Stepwise mutation of a minibinder against ribosomal subunit interface protein

The target was ribosomal subunit interface protein from Longimonas.

Target sequence: MNLQLTTRHVTVSPQVQSRVEERLQKLERYYDGIINAEVILSKNNSPAEEKTVEARLDVYQKRLTATGEASTHEDAAKNCADQLRRQLEKYKAQLRRKDKDAHR

Starting binder sequence: SRRILRKIRRYYRRLRRILRRMARELREAEKKGEDEEEVEIARKYLRLALKYYRFLQRAIRSGARGFDAEDEDKLDNVELFIIAAERGA

This is the structural model for those sequences.
């Protein structure tokens, strides 16, 4: 899928950026109708300055958004991707329910 | 199998109607000079619909021979797109 990755107020190695991209690209295996993805690597304002990964996925006429936080951007991306996978599951279920209702 | 092929042909007809509608709506939006961001989003959806249409064409030509789990997952994604486009997401 088309994926754009941006860093905000953090310096992230190319290796870590690539691993974050790979994690989120795997969502396409679950549903290949994702036409855009925007990924933002940042950190929160806590004293520990936890790493954050925010992602926005465009599917047909809907945007799914999630934010993961963890001690590393790789783990934050895993948490973010898990949230998006659940939202994709709900999106698929909602579409199938609409189809059943239309055939009543 | 024959059941899968009947499903593929059914989706092919529905997606063809969707493609005709999306192409018409995109041409009208371009002619009226609508917002470029919205026009580009419509182009991306049309490209996705064309990708699914080509997948169904290949499957019909091959009689769905050698359809594996990956192909069935893709067919599910095609169905979800068709539902979304016909009924609104």
């Amino acid at each position: 899928m088309n994926l754009q990755l941006t860093t905000r107020h953090v310096t992230v190695s190319p290796q870590v950026q690539s691993r974050v991209e790979e994690r989120l690209q795997k969502l396409e295996r679950y549903y290949d109708g994702i036409i855009n993805a925007e990924v933002i690597l940042s950190k929160n304002n806590s004293p520990a300055e936890e790493k954050t990964v925010e992602a926005r996925l465009d599917v047909y006429q809907k945007r799914l958004t999630a934010t993961g936080e963890a001690s590393t951007h790789e783990d934050a991306a895993k948490n973010c991707a898990d949230q998006l996978r659940r939202q994709l599951e709900k999106y698929k279920a909602q579409l199938r329910r609409k189809d059943k209702d239309a055939h009543r | 199998s024959r059941r899968i092929l009947r499903k593929i042909r059914r989706y092919y007809r529905r997606l063809r109607r969707i493609l005709r509608r999306m192409a018409r709506e995109l041409r009208e939006a371009e002619k009226k000079g609508e917002d470029e961001e919205e026009v580009e989003i419509a182009r991306k959806y049309l490209r996705l619909a064309l990708k699914y249409y080509r997948f169904l064409q290949r499957a019909i030509r091959s009689g769905a021979r050698g359809f594996d789990a990956e192909d069935e997952d893709k067919l599910d994604n095609v169905e979800l797109f068709i539902i979304a486009a016909e009924r609104g997401a």

All structures and outcomes below reflect computational predictions of the interface, not laboratory measurements.

Step 1 took the starting design as the reference and changed alanine 85 to lysine in helix 3, where the alanine lay against target Tyr60. Against the reference, the variant was predicted to lose heavily on affinity and was discarded. Its binding mode could not be modelled reliably. A long, charged side chain may have been hard to accommodate beside the aromatic ring.

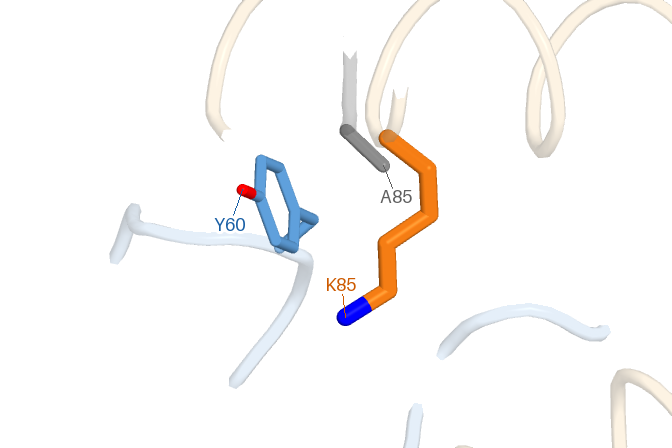
Alanine 85 to lysine beside target Tyr60, with the old side chain in gray, the new one in orange and the target in blue. Only one of the repeated predictions is pictured each time, with dashes for its possible hydrogen bonds; the text follows the consensus of the predictions, so the two can differ.

Step 2 changed alanine 89 to tryptophan in the binder's terminal loop, which grazed target Tyr60, Gln61 and Lys98. This binder was predicted to grip the target about as well, and the reference was kept. Trp89 formed no lasting contact, so its large ring probably added little buried surface.

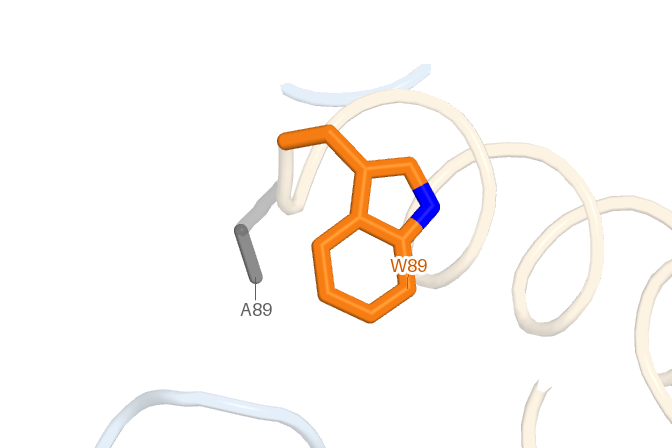
Alanine 89 to tryptophan, with the earlier binder superposed on the new pose and no target residue near enough to draw.

Step 3 changed glycine 88 to tyrosine in the same loop, where the glycine brushed target Gln61. Predicted affinity was maintained, and the mutation was not adopted. Tyr88 rested against target Tyr60 and Gln61, suggesting that extra packing from this loop position was worth little.

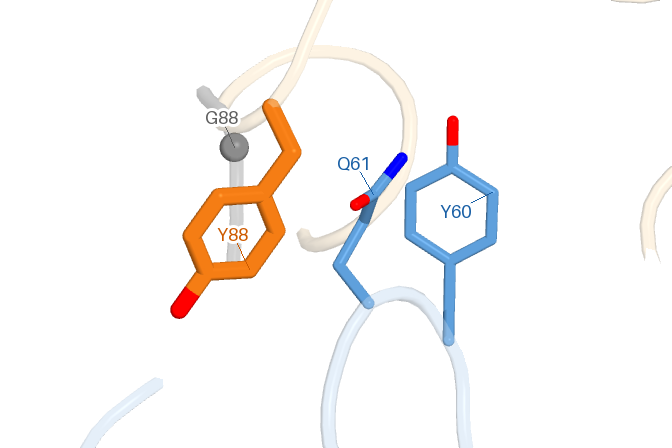
Glycine 88 to tyrosine, with target Tyr60 and Gln61.

Step 4 changed lysine 51 to tyrosine in helix 2, at a position in marginal contact with target Asp32. The binder was expected to bind less tightly, so the lysine stayed. Tyr51 found no steady partner, and removing a positive charge near the aspartate may have cost some electrostatic attraction.

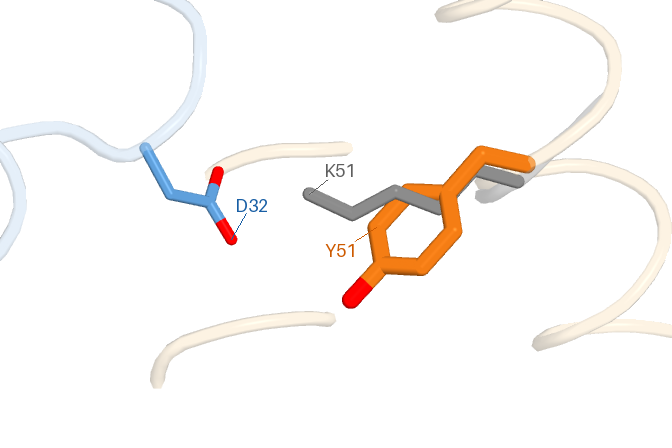
Lysine 51 to tyrosine, with target Asp32.

Step 5 changed alanine 89 to asparagine, at the loop residue that lightly touched target Tyr60, Gln61 and Lys98. The variant tied with the reference on predicted affinity and was set aside. Like tryptophan, asparagine made no persistent contact, which suggested that this side chain mattered little.

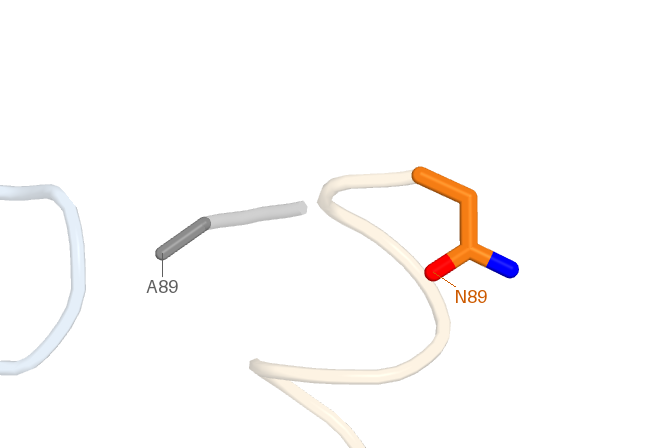
Alanine 89 to asparagine, with the earlier binder superposed on the new pose and no target residue within drawing range.

Step 6 changed lysine 44 to glutamine in helix 2. The lysine lay against target Ile35 and Asn36 and hydrogen-bonded to the latter. The modelled grip on the target was about the same, and the reference stood. Gln44 kept the packing against Ile35 and the bond to Asn36, so the positive charge appeared dispensable.

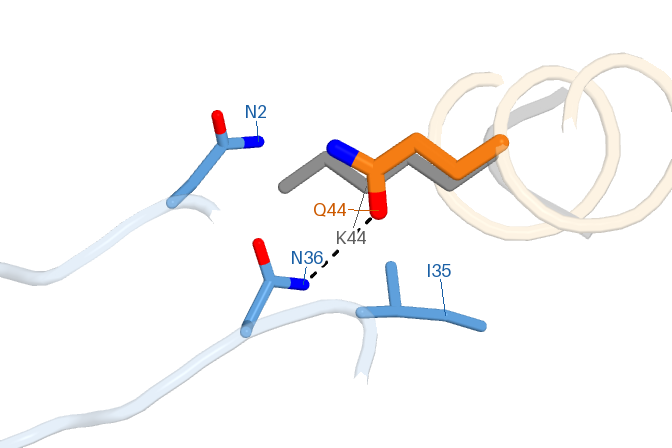
Lysine 44 to glutamine, with target Asn2, Ile35 and Asn36.

Step 7 changed alanine 84 to leucine in helix 3, where the methyl group met target Tyr60 and Leu95. Predicted affinity decreased, and alanine was retained. No dependable pose emerged for the variant. Although leucine suits hydrophobic neighbours chemically, the space here was probably too small for it.

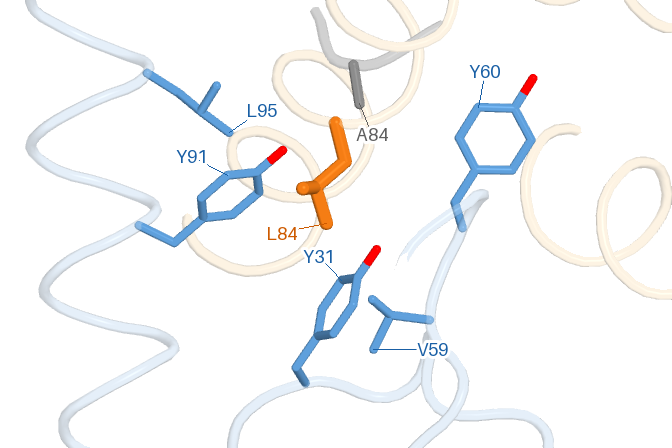
Alanine 84 to leucine, with target Tyr31, Val59, Tyr60, Tyr91 and Leu95.

Step 8 changed isoleucine 83 to valine in helix 3, where the isoleucine contacted target Leu95 and Asp99. The binder was expected to bind far more tightly and became the reference. Val83 lay against target Lys98 and Asp99. Elsewhere, binder Met22 met target Tyr60, binder Lys51 hydrogen-bonded to the backbone of target Asp32, and binder Tyr45 exchanged its contacts with target Val59 for packing against Gln61. Binder Leu80 lost contact with target Tyr31. Removing one carbon may have let the helices settle differently, although no single contact clearly explained so large a gain.

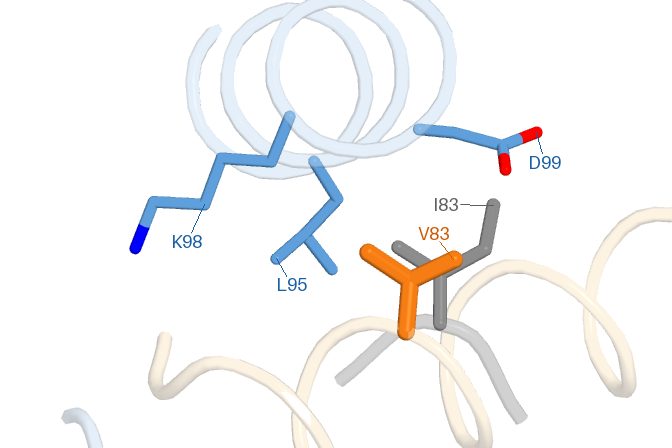
Isoleucine 83 to valine, with target Leu95, Lys98 and Asp99.

Step 9 changed leucine 80 to tyrosine in helix 3, where the leucine rested on Lys92, Leu95 and Arg96 of a target helix. Against the reference, the variant lost by a wide margin on predicted affinity and was dropped. Tyr80 kept those neighbours, reached target Tyr31 and hydrogen-bonded to Arg96. Binder Arg14 also gained a salt bridge to target Asp99, but the contacts recently acquired by binder Met22 and Lys51 disappeared. The bulkier ring may have gained local contacts at the expense of the overall fit.

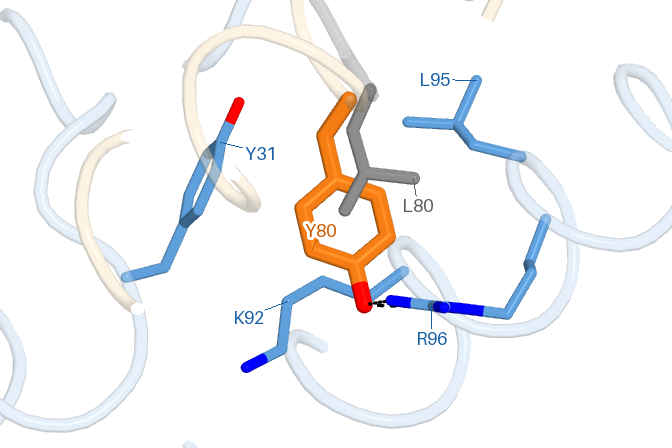
Leucine 80 to tyrosine, with target Tyr31, Lys92, Leu95 and Arg96.

Step 10 changed lysine 44 to alanine, shortening a side chain that leaned on target Ile35. This binder was predicted to grip the target far worse and was not kept. Ala44 scarcely reached target Ile35 and Asn36. Binder Val83 parted from target Lys98, and the terminal loop lost its backbone hydrogen bonds to target Lys98 and Gln61. The hydrocarbon portion of the lysine probably supplied packing that helped seat the whole binder.

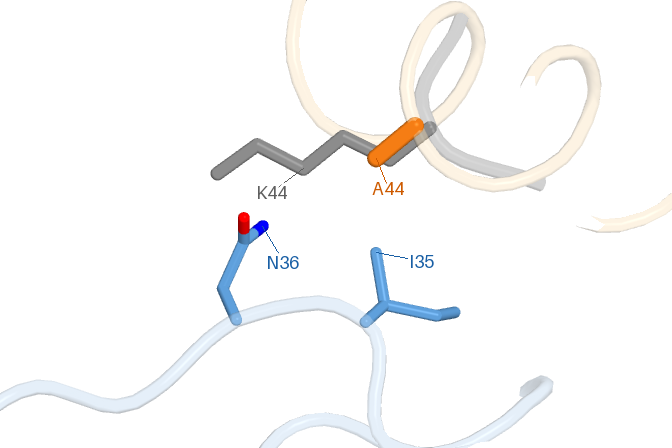
Lysine 44 to alanine, with target Ile35 and Asn36.

Step 11 changed glutamate 37 to aspartate in helix 2, where the glutamate only skimmed target Arg63. Computed affinity was essentially unchanged, and the reference remained. Asp37 had no stable contact, consistent with a peripheral position. A new hydrogen bond from binder Tyr52 to the backbone of target Gly33 brought no evident benefit.

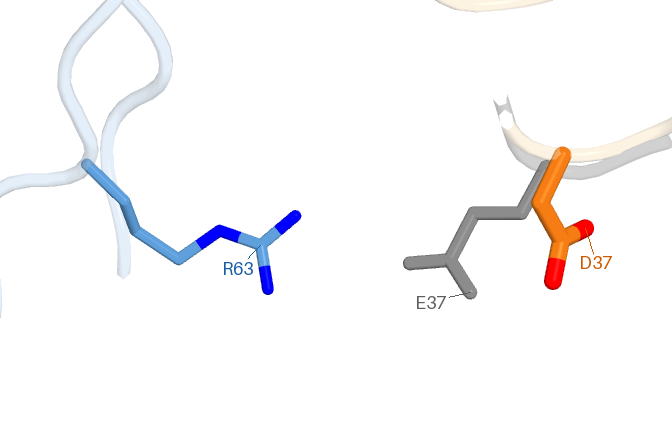
Glutamate 37 to aspartate, with target Arg63.

Step 12 changed lysine 74 to serine in helix 3, where the lysine made glancing contact with target Asp32. The binder was expected to bind much less tightly, and the mutation was rejected. Ser74 had no steady partner. Several contact changes from step 8 were reversed, while binder Asp76 gained a salt bridge to target Arg96. Loss of positive charge near Asp32 may have contributed, but the lysine's slight direct contact did not explain the size of the effect.

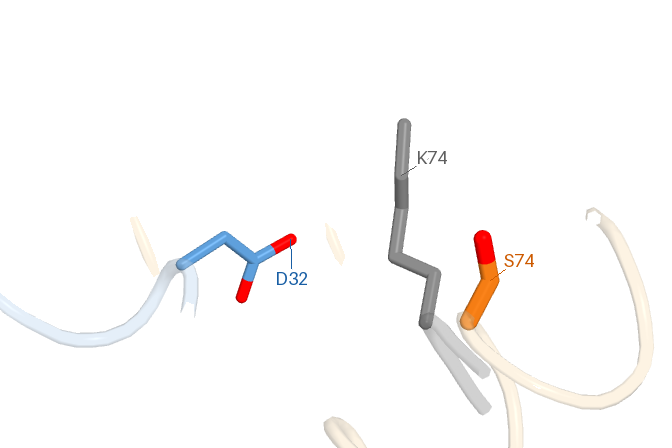
Lysine 74 to serine, with target Asp32.

Step 13 changed lysine 44 to tyrosine, at the position packed against target Ile35. Against the reference, the variant was predicted to lose substantially on affinity and was discarded. It could not be placed on the target with confidence. A rigid aromatic ring may not have fitted where the flexible lysine and glutamine did.

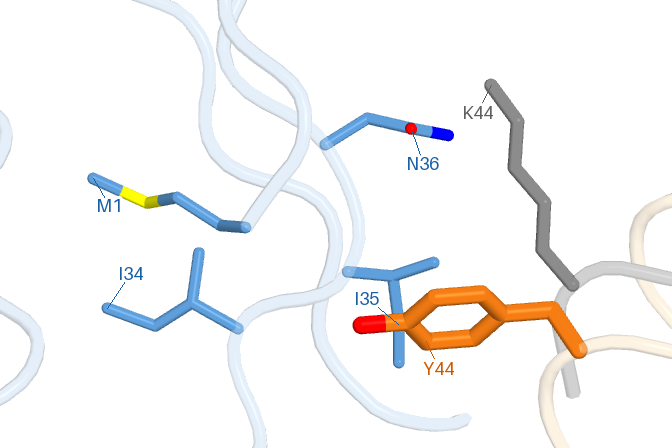
Lysine 44 to tyrosine, with target Met1, Ile34, Ile35 and Asn36.

Step 14 changed alanine 85 to valine, at the helix 3 position touching target Tyr60. This binder was predicted to grip the target better and became the reference, carrying Val83 with it. Val85 still lay against Tyr60, now joined by binder Ala89, and binder Tyr52 hydrogen-bonded to the backbone of target Gly33. Binder Met22 and Tyr45 lost their packing against target Tyr60 and Gln61, respectively. A compact nonpolar group probably covered the ring better than alanine, without the length and charge of lysine.

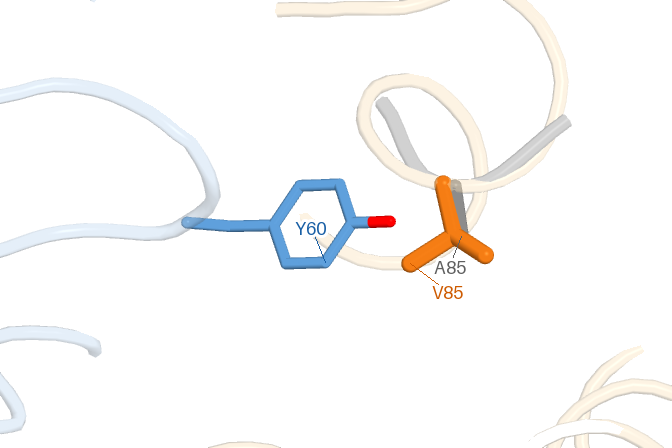
Alanine 85 to valine, with target Tyr60.

Step 15 changed lysine 44 to leucine. In the current reference, the lysine touched target Ile35 and hydrogen-bonded to Asn36. Predicted affinity was maintained, and lysine stayed. Leu44 preserved only the Ile35 contact, suggesting that this packing mattered more than either the charge or the hydrogen bond.

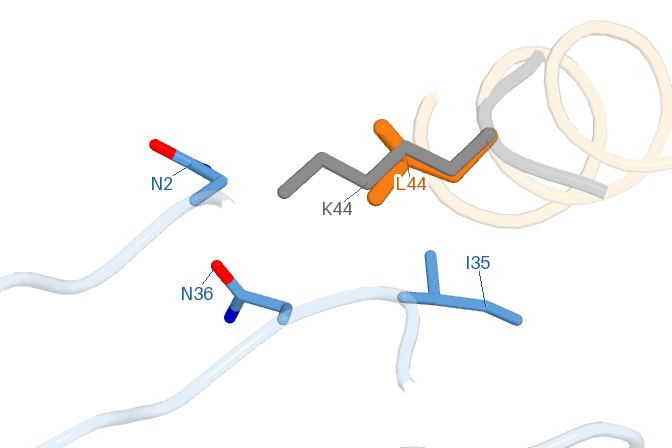
Lysine 44 to leucine, with target Asn2, Ile35 and Asn36.

Step 16 changed asparagine 77 to aspartate in helix 3. The asparagine sat against target Tyr31 and Asp32 and hydrogen-bonded to the latter. The binder was expected to bind about as tightly, so the reference was unchanged. Asp77 kept both neighbours, bonded to the Asp32 backbone and formed a salt bridge with target Lys92. Binder Leu80 regained target Tyr31, while binder Lys51 lost its bond to Asp32. That loss, or repulsion between the two aspartates, may have offset the gains.

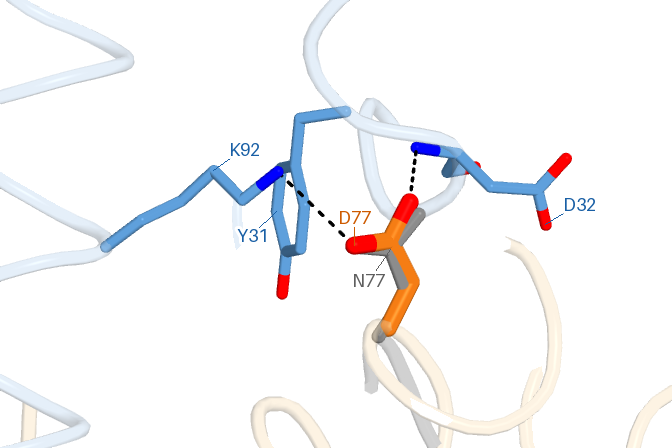
Asparagine 77 to aspartate, with target Tyr31, Asp32 and Lys92.

Step 17 changed lysine 74 to arginine, at the position just within reach of target Asp32. The variant tied with the reference on predicted affinity and was not carried forward. Arg74 formed a salt bridge with Asp32. Taken with the serine result, this suggested that a long, positive side chain was useful here, with or without close pairing.

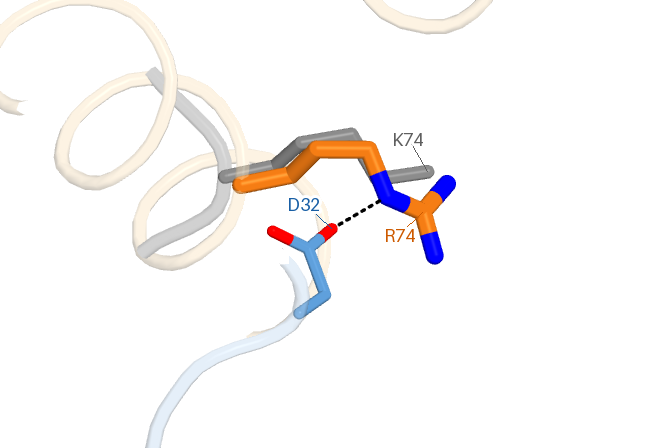
Lysine 74 to arginine, with target Asp32.

Step 18 changed glutamate 79 to asparagine in helix 3, where the glutamate held its negative charge close to target Asp99. Predicted affinity increased, and the variant became the reference. Asn79 hydrogen-bonded to Asp99, so the neutral amide probably replaced a repulsion with a favorable polar contact.

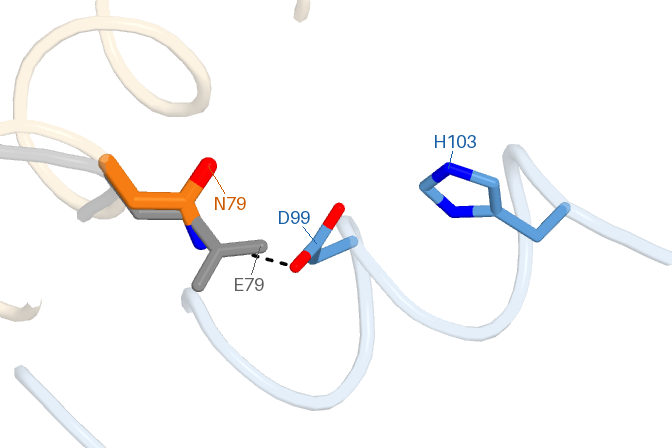
Glutamate 79 to asparagine, with target Asp99 and His103.

The best design combined isoleucine 83 to valine, alanine 85 to valine and glutamate 79 to asparagine. It was predicted to bind far more tightly than the starting design, and its interface was modelled with confidence.

Final binder sequence: SRRILRKIRRYYRRLRRILRRMARELREAEKKGEDEEEVEIARKYLRLALKYYRFLQRAIRSGARGFDAEDEDKLDNVNLFIVAVERGA

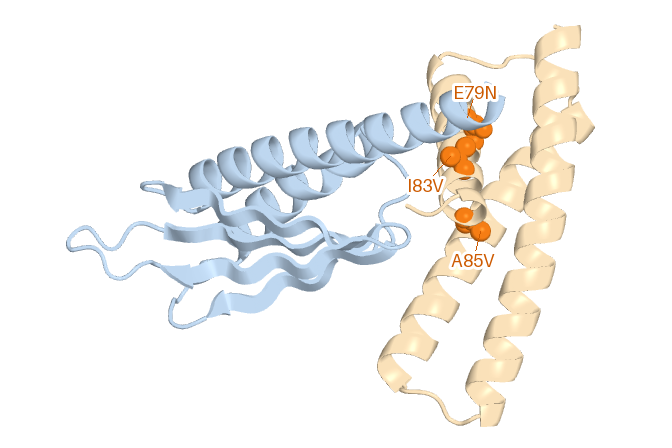
The final complex, with the target in pale blue, the binder in pale orange and the side chains that differ from the start as orange spheres.

Overall, the predictions favored compact nonpolar side chains on binder helix 3: leucine at 80 against target Lys92, Leu95 and Arg96, valine at 83 against Lys98 and Asp99, alanine at 84 against Tyr60 and Leu95, and valine at 85 against Tyr60. On helix 2, position 44 appeared to need a nonaromatic side chain long enough to reach target Ile35, with lysine, glutamine and leucine all serving. The target's acidic residues were best matched by a neutral amide at binder position 79, facing Asp99, and by lysine at 51 and lysine or arginine at 74, near Asp32. Position 77 accepted asparagine or aspartate. Binder Tyr45, Leu48, Tyr52 and Phe81 also lined the interface around target Asp32 to Ile35 and Tyr60, and binder Asp76 paired with target Arg96, but these positions were never varied.

The predictions disfavored tyrosine at binder positions 44, 51 and 80, leucine at 84, lysine at 85, very short side chains at 44 and 74, and a negative charge beside target Asp99. The binder's terminal loop hydrogen-bonded to target Gln61 and Lys98 through its backbone, and the larger side chains tried there brought no predicted gain.